The target is a phosphotransferase from Actinomadura.

Target sequence: MVEVETDTERLVMRSSPDPDALSQAKVSQRFAALGVGPEIREVEATESGVWTVAARVFPGYTLKNRFVPIEQLAAALHPLQGRRAPAHLPTLTVWLSKRLQDDKAIDLPSGATAAPRAERQQAAQLLTQLTSQTTRLLCHGDTSSKNILTGPAGKLYLIDPRGLSGDVAYDVAVAAWKTAGNELIRTRAVRLAKLMGIDRERVEAWLTVAETARV

Starting binder sequence: MKYDYYYDKDGIIYHKYGEYEVRFKLPGVSAEEIEDHPEEVDASIEYLIKLNERGVITLVKIN

Folding the sequences together gives this model.
Amino acid sequence: MVEVETDTERLVMRSSPDPDALSQAKVSQRFAALGVGPEIREVEATESGVWTVAARVFPGYTLKNRFVPIEQLAAALHPLQGRRAPAHLPTLTVWLSKRLQDDKAIDLPSGATAAPRAERQQAAQLLTQLTSQTTRLLCHGDTSSKNILTGPAGKLYLIDPRGLSGDVAYDVAVAAWKTAGNELIRTRAVRLAKLMGIDRERVEAWLTVAETARV
Amino acid sequence: MKYDYYYDKDGIIYHKYGEYEVRFKLPGVSAEEIEDHPEEVDASIEYLIKLNERGVITLVKIN
Repeated sequence: MVEVETDTERLVMRSSPDPDALSQAKVSQRFAALGVGPEIREVEATESGVWTVAARVFPGYTLKNRFVPIEQLAAALHPLQGRRAPAHLPTLTVWLSKRLQDDKAIDLPSGATAAPRAERQQAAQLLTQLTSQTTRLLCHGDTSSKNILTGPAGKLYLIDPRGLSGDVAYDVAVAAWKTAGNELIRTRAVRLAKLMGIDRERVEAWLTVAETARV
Repeated sequence: MKYDYYYDKDGIIYHKYGEYEVRFKLPGVSAEEIEDHPEEVDASIEYLIKLNERGVITLVKIN
């Protein structure tokens, strides 16, 4: 990542060789259009990877070790609700299914171990029920504290989406979990779901899936 | 490809390009560490010049 000064503004640019870099950029462009992500100036595929140029968010601190009221999270996530994802994205369902089937240690959070097979099988059944309808909706896919920035007047900005089509209810569950600090995760998730008009049982089920997948 | 550049105590990297100047920072890289990242510096300068030539950005004008 590179922080750039121009004659009129400050920008951030990055090059990513990852095969999902274009999918991530398409989702980031949708966040920018909805006013919940940094403005995207350029996306360019090159031989060495995909370059992305975005407006820098100020003050631009992540939510790591920072309290945030759930009302601010809801304000950032609500605009995603009910919108179709960009076409031709891989799905959150497939991504989670693979993690539940064969959870590799290299992708686990520090100090975590894979969930027991019986629990992963139960979570996979729950995932099937959650996604029995289309799962091609706009979502972030990785609403951890590192991927949410503070901007002017405490407005939150979403960065580094996973580039998957899915369901914002998953983002509610993950955001509530990963930004909980000392609060009870389930209570925070239920309160955030209520603010967004999302069924409580649905968000609780997504939380179970996310925790079992060790996201 | 190697570009001439200098950097200040805050780790901001400068490259003169005609009447313009490329100005950028590698986050998490201190001034003392910049010379450990020659490929990133060269690639960044090259791409910023390209963006300026295409009108996507306007580099700082030296005056």

All structures and outcomes described here are computed predictions, not laboratory measurements.

## Step 1: F24N

Phe24, in the binder's third strand, rests against the target's Val2 and Val4. When F24N modifies the binder, its predicted affinity falls sharply. No reliable binding arrangement emerges, probably because a small polar amide is a poor partner for two valines.

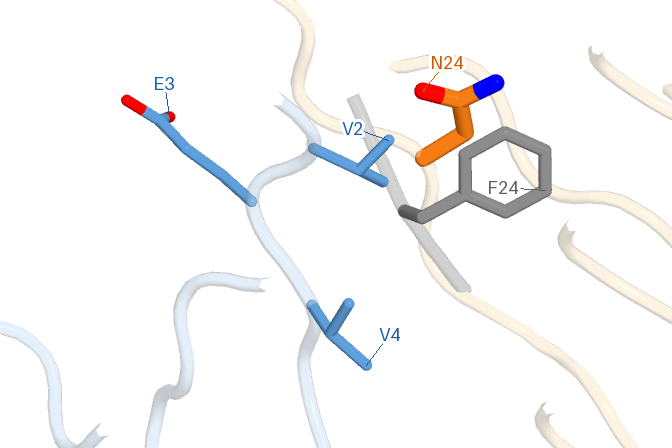
F24N, overlaid on the earlier design's pose near Val2, Glu3 and Val4, with the old side chain gray, the new one orange and target residues blue. The close-ups each come from a single predicted structure, whose polar contacts are dashed; the text goes by what most predictions agree on, which may be fewer bonds.

## Step 2: F24E

Introduced at the same valine-facing position, F24E gives a predicted affinity that is badly compromised. Again the binder cannot be placed with confidence. Burying a charge against nonpolar side chains is likely costly.

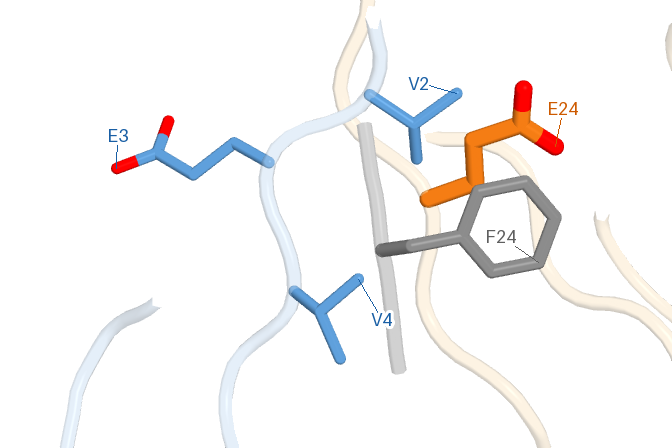
F24E beside the target's Val2, Glu3 and Val4.

## Step 3: K25L

The binder's Lys25 makes a backbone hydrogen bond with the target's Glu3. In the predictions, K25L is a large improvement on the best design so far, and it is carried forward. Leu25 keeps the bond and adds close contact with Glu3, although the binder's Lys50 loses its salt bridge to target Glu44. Leucine may fit against the glutamate's carbon stem better than a flexible lysine does.

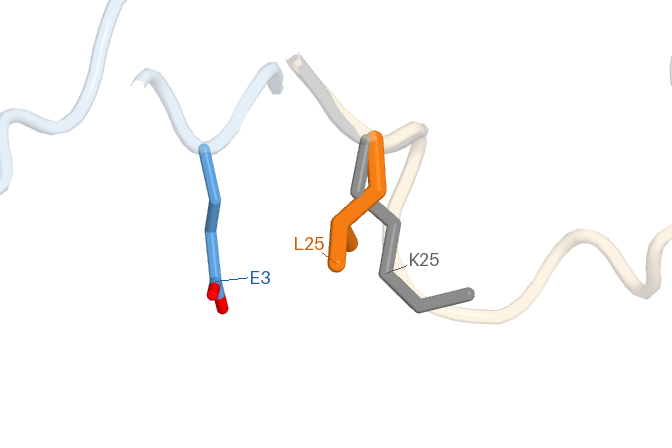
K25L beside the target's Glu3.

## Step 4: S44Y and Y47K

In the binder's helix, Ser44 grazes the target's Val2, Met13 and Trp51, while Tyr47 lies against Met13 and Trp51 and hydrogen-bonds to target Glu44. With S44Y and Y47K, modelled affinity drops steeply. Yet Tyr44 now presses against the residues serine grazed, and Lys47 forms salt bridges with target Glu42 and Glu44. The binder's Leu25 and Pro27 lose packing against Glu3, so the pair may disturb the strand's fit.

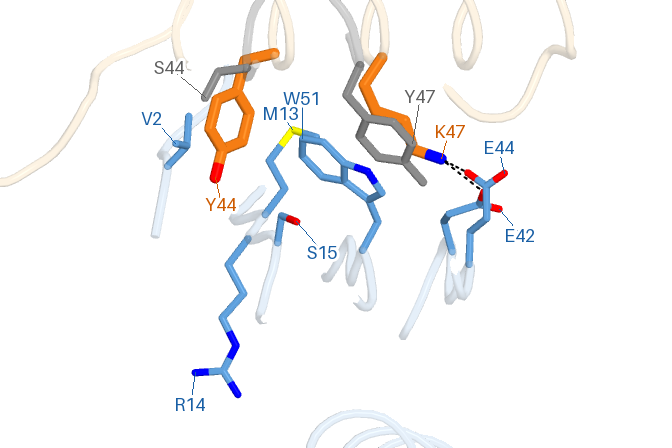
S44Y and Y47K among the target's Val2, Met13, Glu42, Glu44 and Trp51.

## Step 5: L48A and L59K

The binder's helical Leu48 contacts the target's Val4 and Met13, and Leu59, in a loop, brushes target Asp7. Together, L48A and L59K give a predicted affinity that is severely weakened. Ala48 reaches only Met13, Lys59 finds no lasting partner, and the binder's Arg23 loses its backbone bond to Glu5. A cavity beside Val4 could contribute, but the mutations' effects cannot be separated.

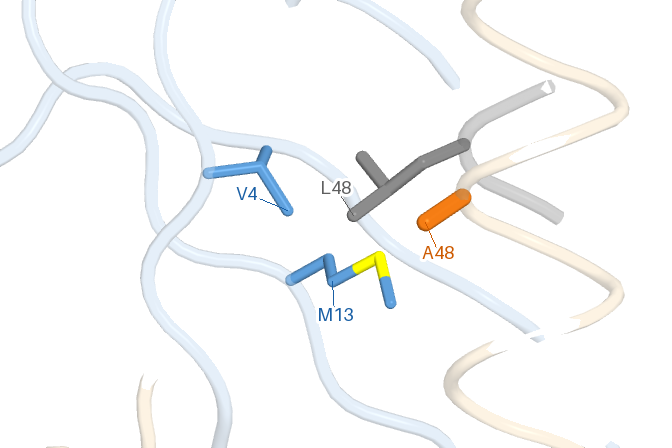
L48A beside the target's Val4 and Met13.

## Step 6: Y47H

Y47H replaces the binder tyrosine that touches the target's Met13 and Trp51 and bonds to Glu44. The computed result is a large regression from the best design so far. His47 keeps both nonpolar contacts but loses the hydrogen bond, suggesting that tyrosine's longer reach and hydroxyl matter.

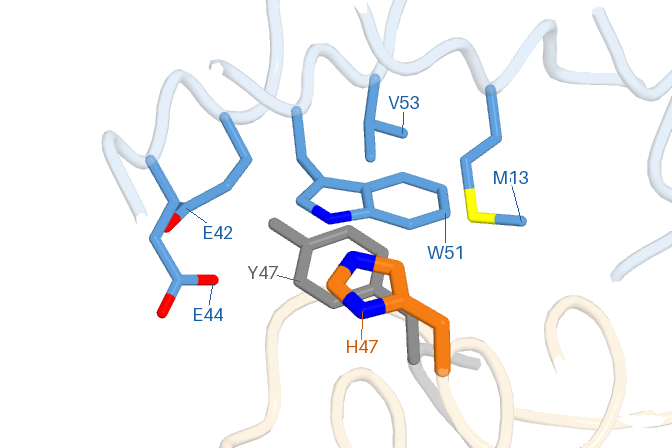
Y47H near the target's Met13, Glu42, Glu44, Trp51 and Val53.

## Step 7: L51F and T58M

The binder's helical Leu51 touches target Glu42, and its loop residue Thr58 meets target Asp7 through packing and a backbone hydrogen bond. With L51F and T58M, the expected affinity falls greatly. The complex has no dependable predicted structure. Either larger side chain might crowd the interface.

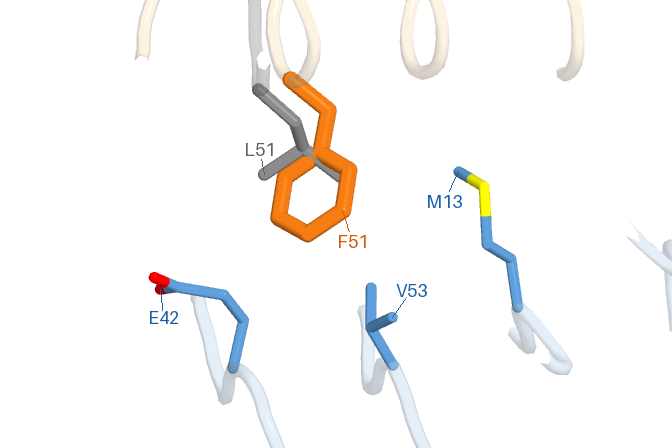
L51F near the target's Met13, Glu42 and Val53.

## Step 8: L59M

The binder's Leu59 has only a glancing contact with target Asp7. Introduced alone, L59M gives a modelled affinity that is much reduced. Met59 skims Asp7 just as leucine does, so the contacts do not explain the loss.

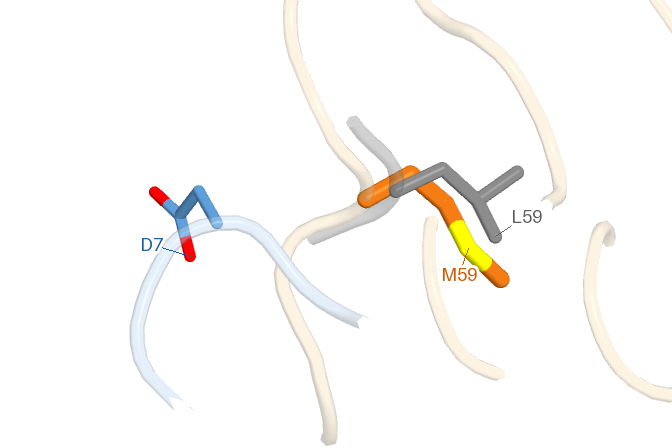
L59M beside the target's Asp7.

## Step 9: L25P and Y47S

L25P alters the binder residue paired with target Glu3, and Y47S alters the one meeting Met13, Glu44 and Trp51. The pair is predicted to be a major regression, with no convincing placement on the target. Either mutation could be responsible: proline lacks the amide hydrogen used in strand pairing, and serine lacks tyrosine's ring and reach.

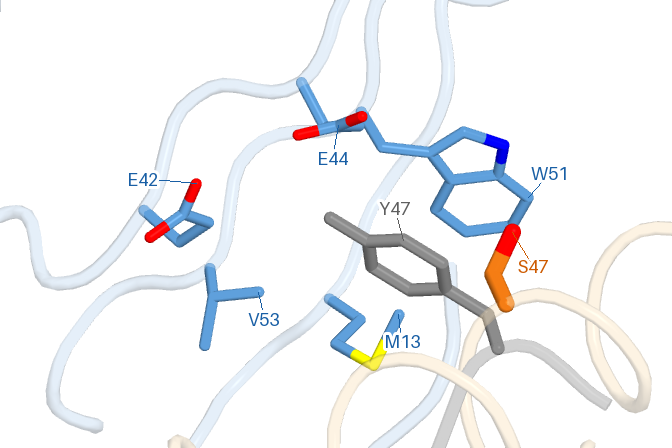
Y47S near the target's Met13, Glu42, Glu44, Trp51 and Val53.

## Step 10: R23K and S44M

The binder's strand residue Arg23 holds target Glu5 by a backbone hydrogen bond, packing and a salt bridge. Its Ser44 lightly touches Val2, Met13 and Trp51. Modified by R23K and S44M, the binder loses much of its predicted affinity, and its position becomes uncertain. Lysine may not reproduce arginine's geometry, or methionine may be too bulky.

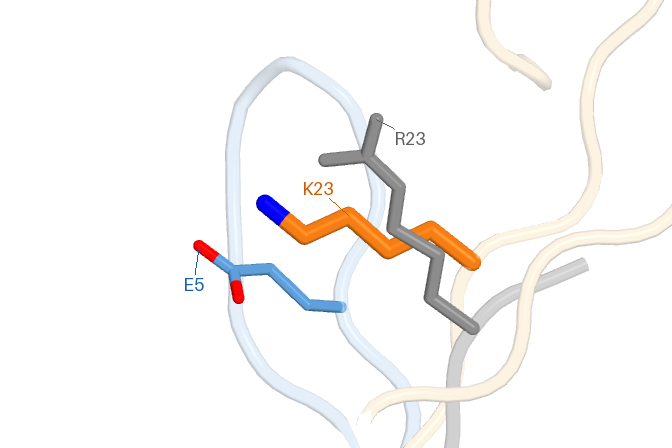
R23K beside the target's Glu5.

## Step 11: E19D

The binder's Glu19 sits in a loop with no persistent target contact. E19D gives a computed affinity that is essentially conserved, and it is not adopted. Asp19 also stays clear of the target, which probably explains the tolerance.

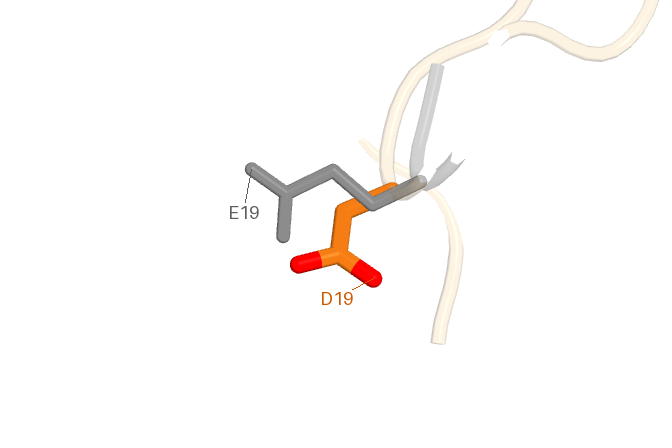
E19D, with no target residue close enough to draw.

## Step 12: R23Y

R23Y changes only the binder arginine that grips target Glu5. The prediction is a steep regression from the best design so far, with no trustworthy bound structure. Tyrosine cannot form the salt bridge, which suggests that this charge pair helps anchor the strand.

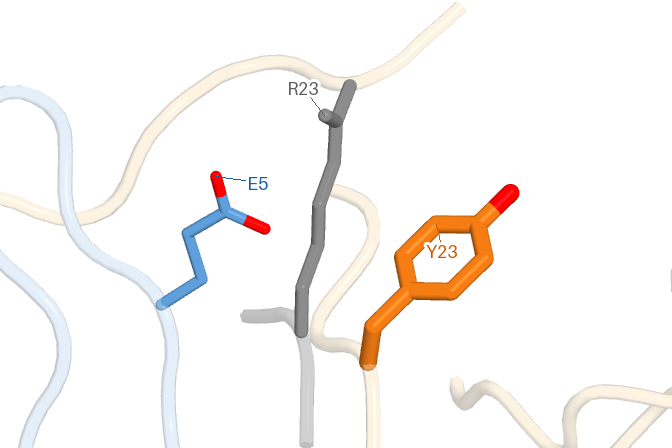
R23Y beside the target's Glu5.

## Step 13: P27A and P38K

Pro27, in the loop after the binder's third strand, touches the target's Met1 and Glu3. Helical Pro38 has no stable target contact. Through P27A and P38K, predicted affinity rises, and both are carried forward. Ala27 gives up Glu3 but keeps Met1 and gains a backbone hydrogen bond to it, while Lys38 remains unengaged. Alanine's amide hydrogen plausibly extends the strand pairing, though neither mutation is tried alone.

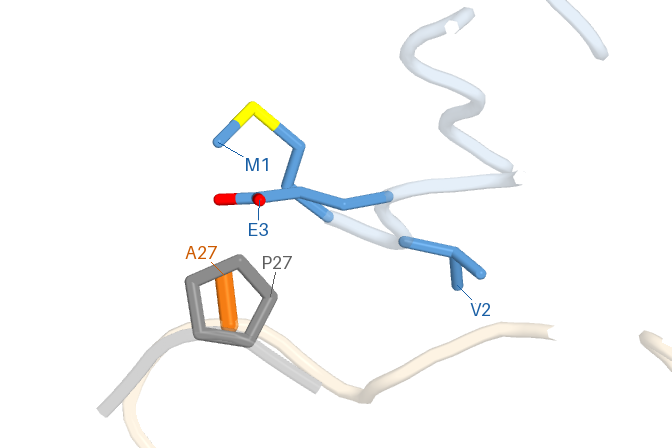
P27A beside the target's Met1, Val2 and Glu3.

## Step 14: L59V

Introduced where the binder's Leu59 brushes target Asp7, L59V gives an expected affinity that is lower. Val59 makes no consistent contact, and the binder's Ile57 loses touch with target Thr6. Since methionine also fares poorly here, leucine's particular shape may support the loop.

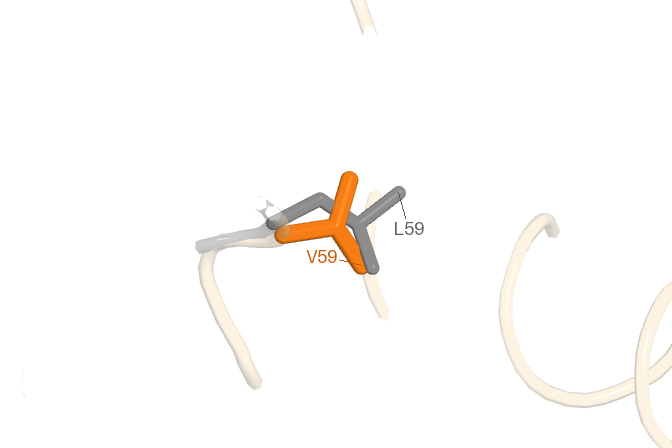
L59V, with no target residue close enough to draw.

## Step 15: F24M

F24M replaces the binder ring lying against the target's Val2 and Val4. It is a predicted improvement on the best design so far and is kept. Met24 contacts only Val2, so the gain is not explained by added contacts. Unlike asparagine and glutamate, methionine preserves nonpolar character, and its flexibility may ease the fit.

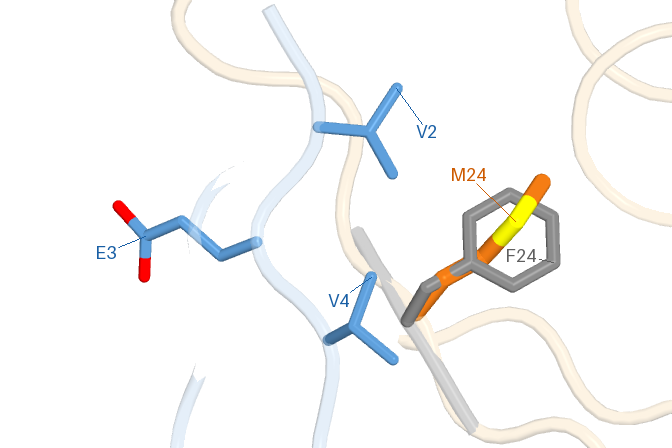
F24M beside the target's Val2, Glu3 and Val4.

## Step 16: R23A and L25V

The binder's Arg23 and Leu25 engage target Glu5 and Glu3 through both backbone and side chain. With R23A and L25V, modelled affinity falls sharply. Both backbone bonds survive, but the salt bridge and the packing at both positions vanish, as does the bond from binder Thr58 to Asp7. Backbone pairing alone appears insufficient.

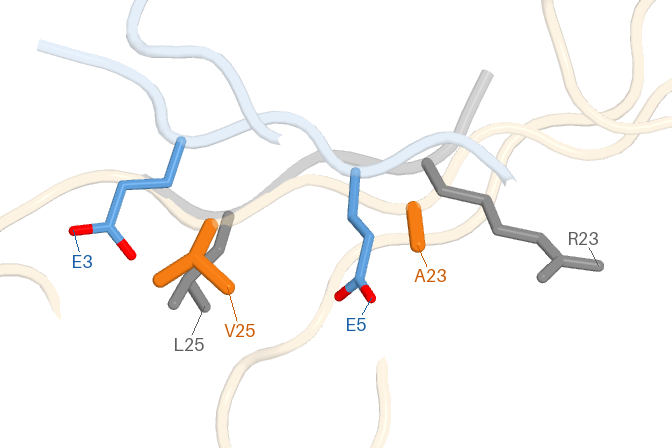
R23A and L25V beside the target's Glu3 and Glu5.

## What the target wants

The best design overall carries F24M, K25L, P27A and P38K. It has a confidently modelled interface and is predicted to bind far better than the starting design.

Final binder sequence: MKYDYYYDKDGIIYHKYGEYEVRMLLAGVSAEEIEDHKEEVDASIEYLIKLNERGVITLVKIN

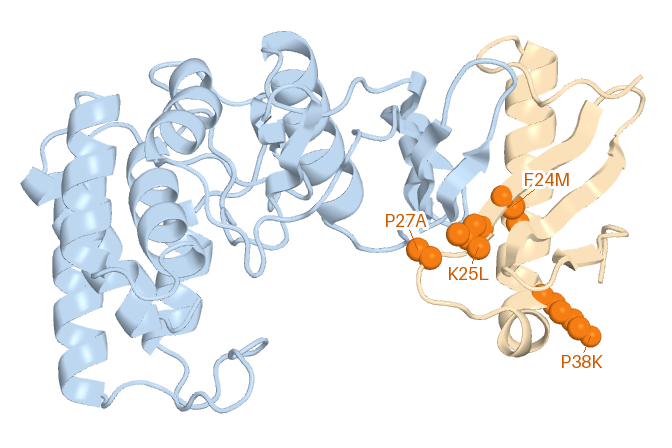
The final complex, with the target pale blue, the binder pale orange and the mutated side chains as orange spheres.

The predictions favor a binder that pairs its backbone with the target's Met1, Glu3, Glu5 and Asp7, through binder positions 27, 25, 23 and 58. Along this stretch they favor arginine at 23 for the Glu5 salt bridge, a nonpolar side chain at 24, preferably methionine, and leucine at 25. Alanine at 27 is favored in combination with Lys38.

On the binder's helix, the preferred design keeps Tyr47 against the target's Met13, Trp51 and Glu44, Leu48 against Val4 and Met13, and Arg54 paired with Glu44. In the following loop, Ile57 and Val60 cover target Thr6, and leucine is the best residue tried at 59.

The predictions argue against asparagine or glutamate at binder position 24 and against replacing Arg23, Tyr47 or Leu59. Proline at 25, alanine at 48 and bulkier residues at 44, 51 or 58 also warrant caution, although each is seen only alongside another mutation.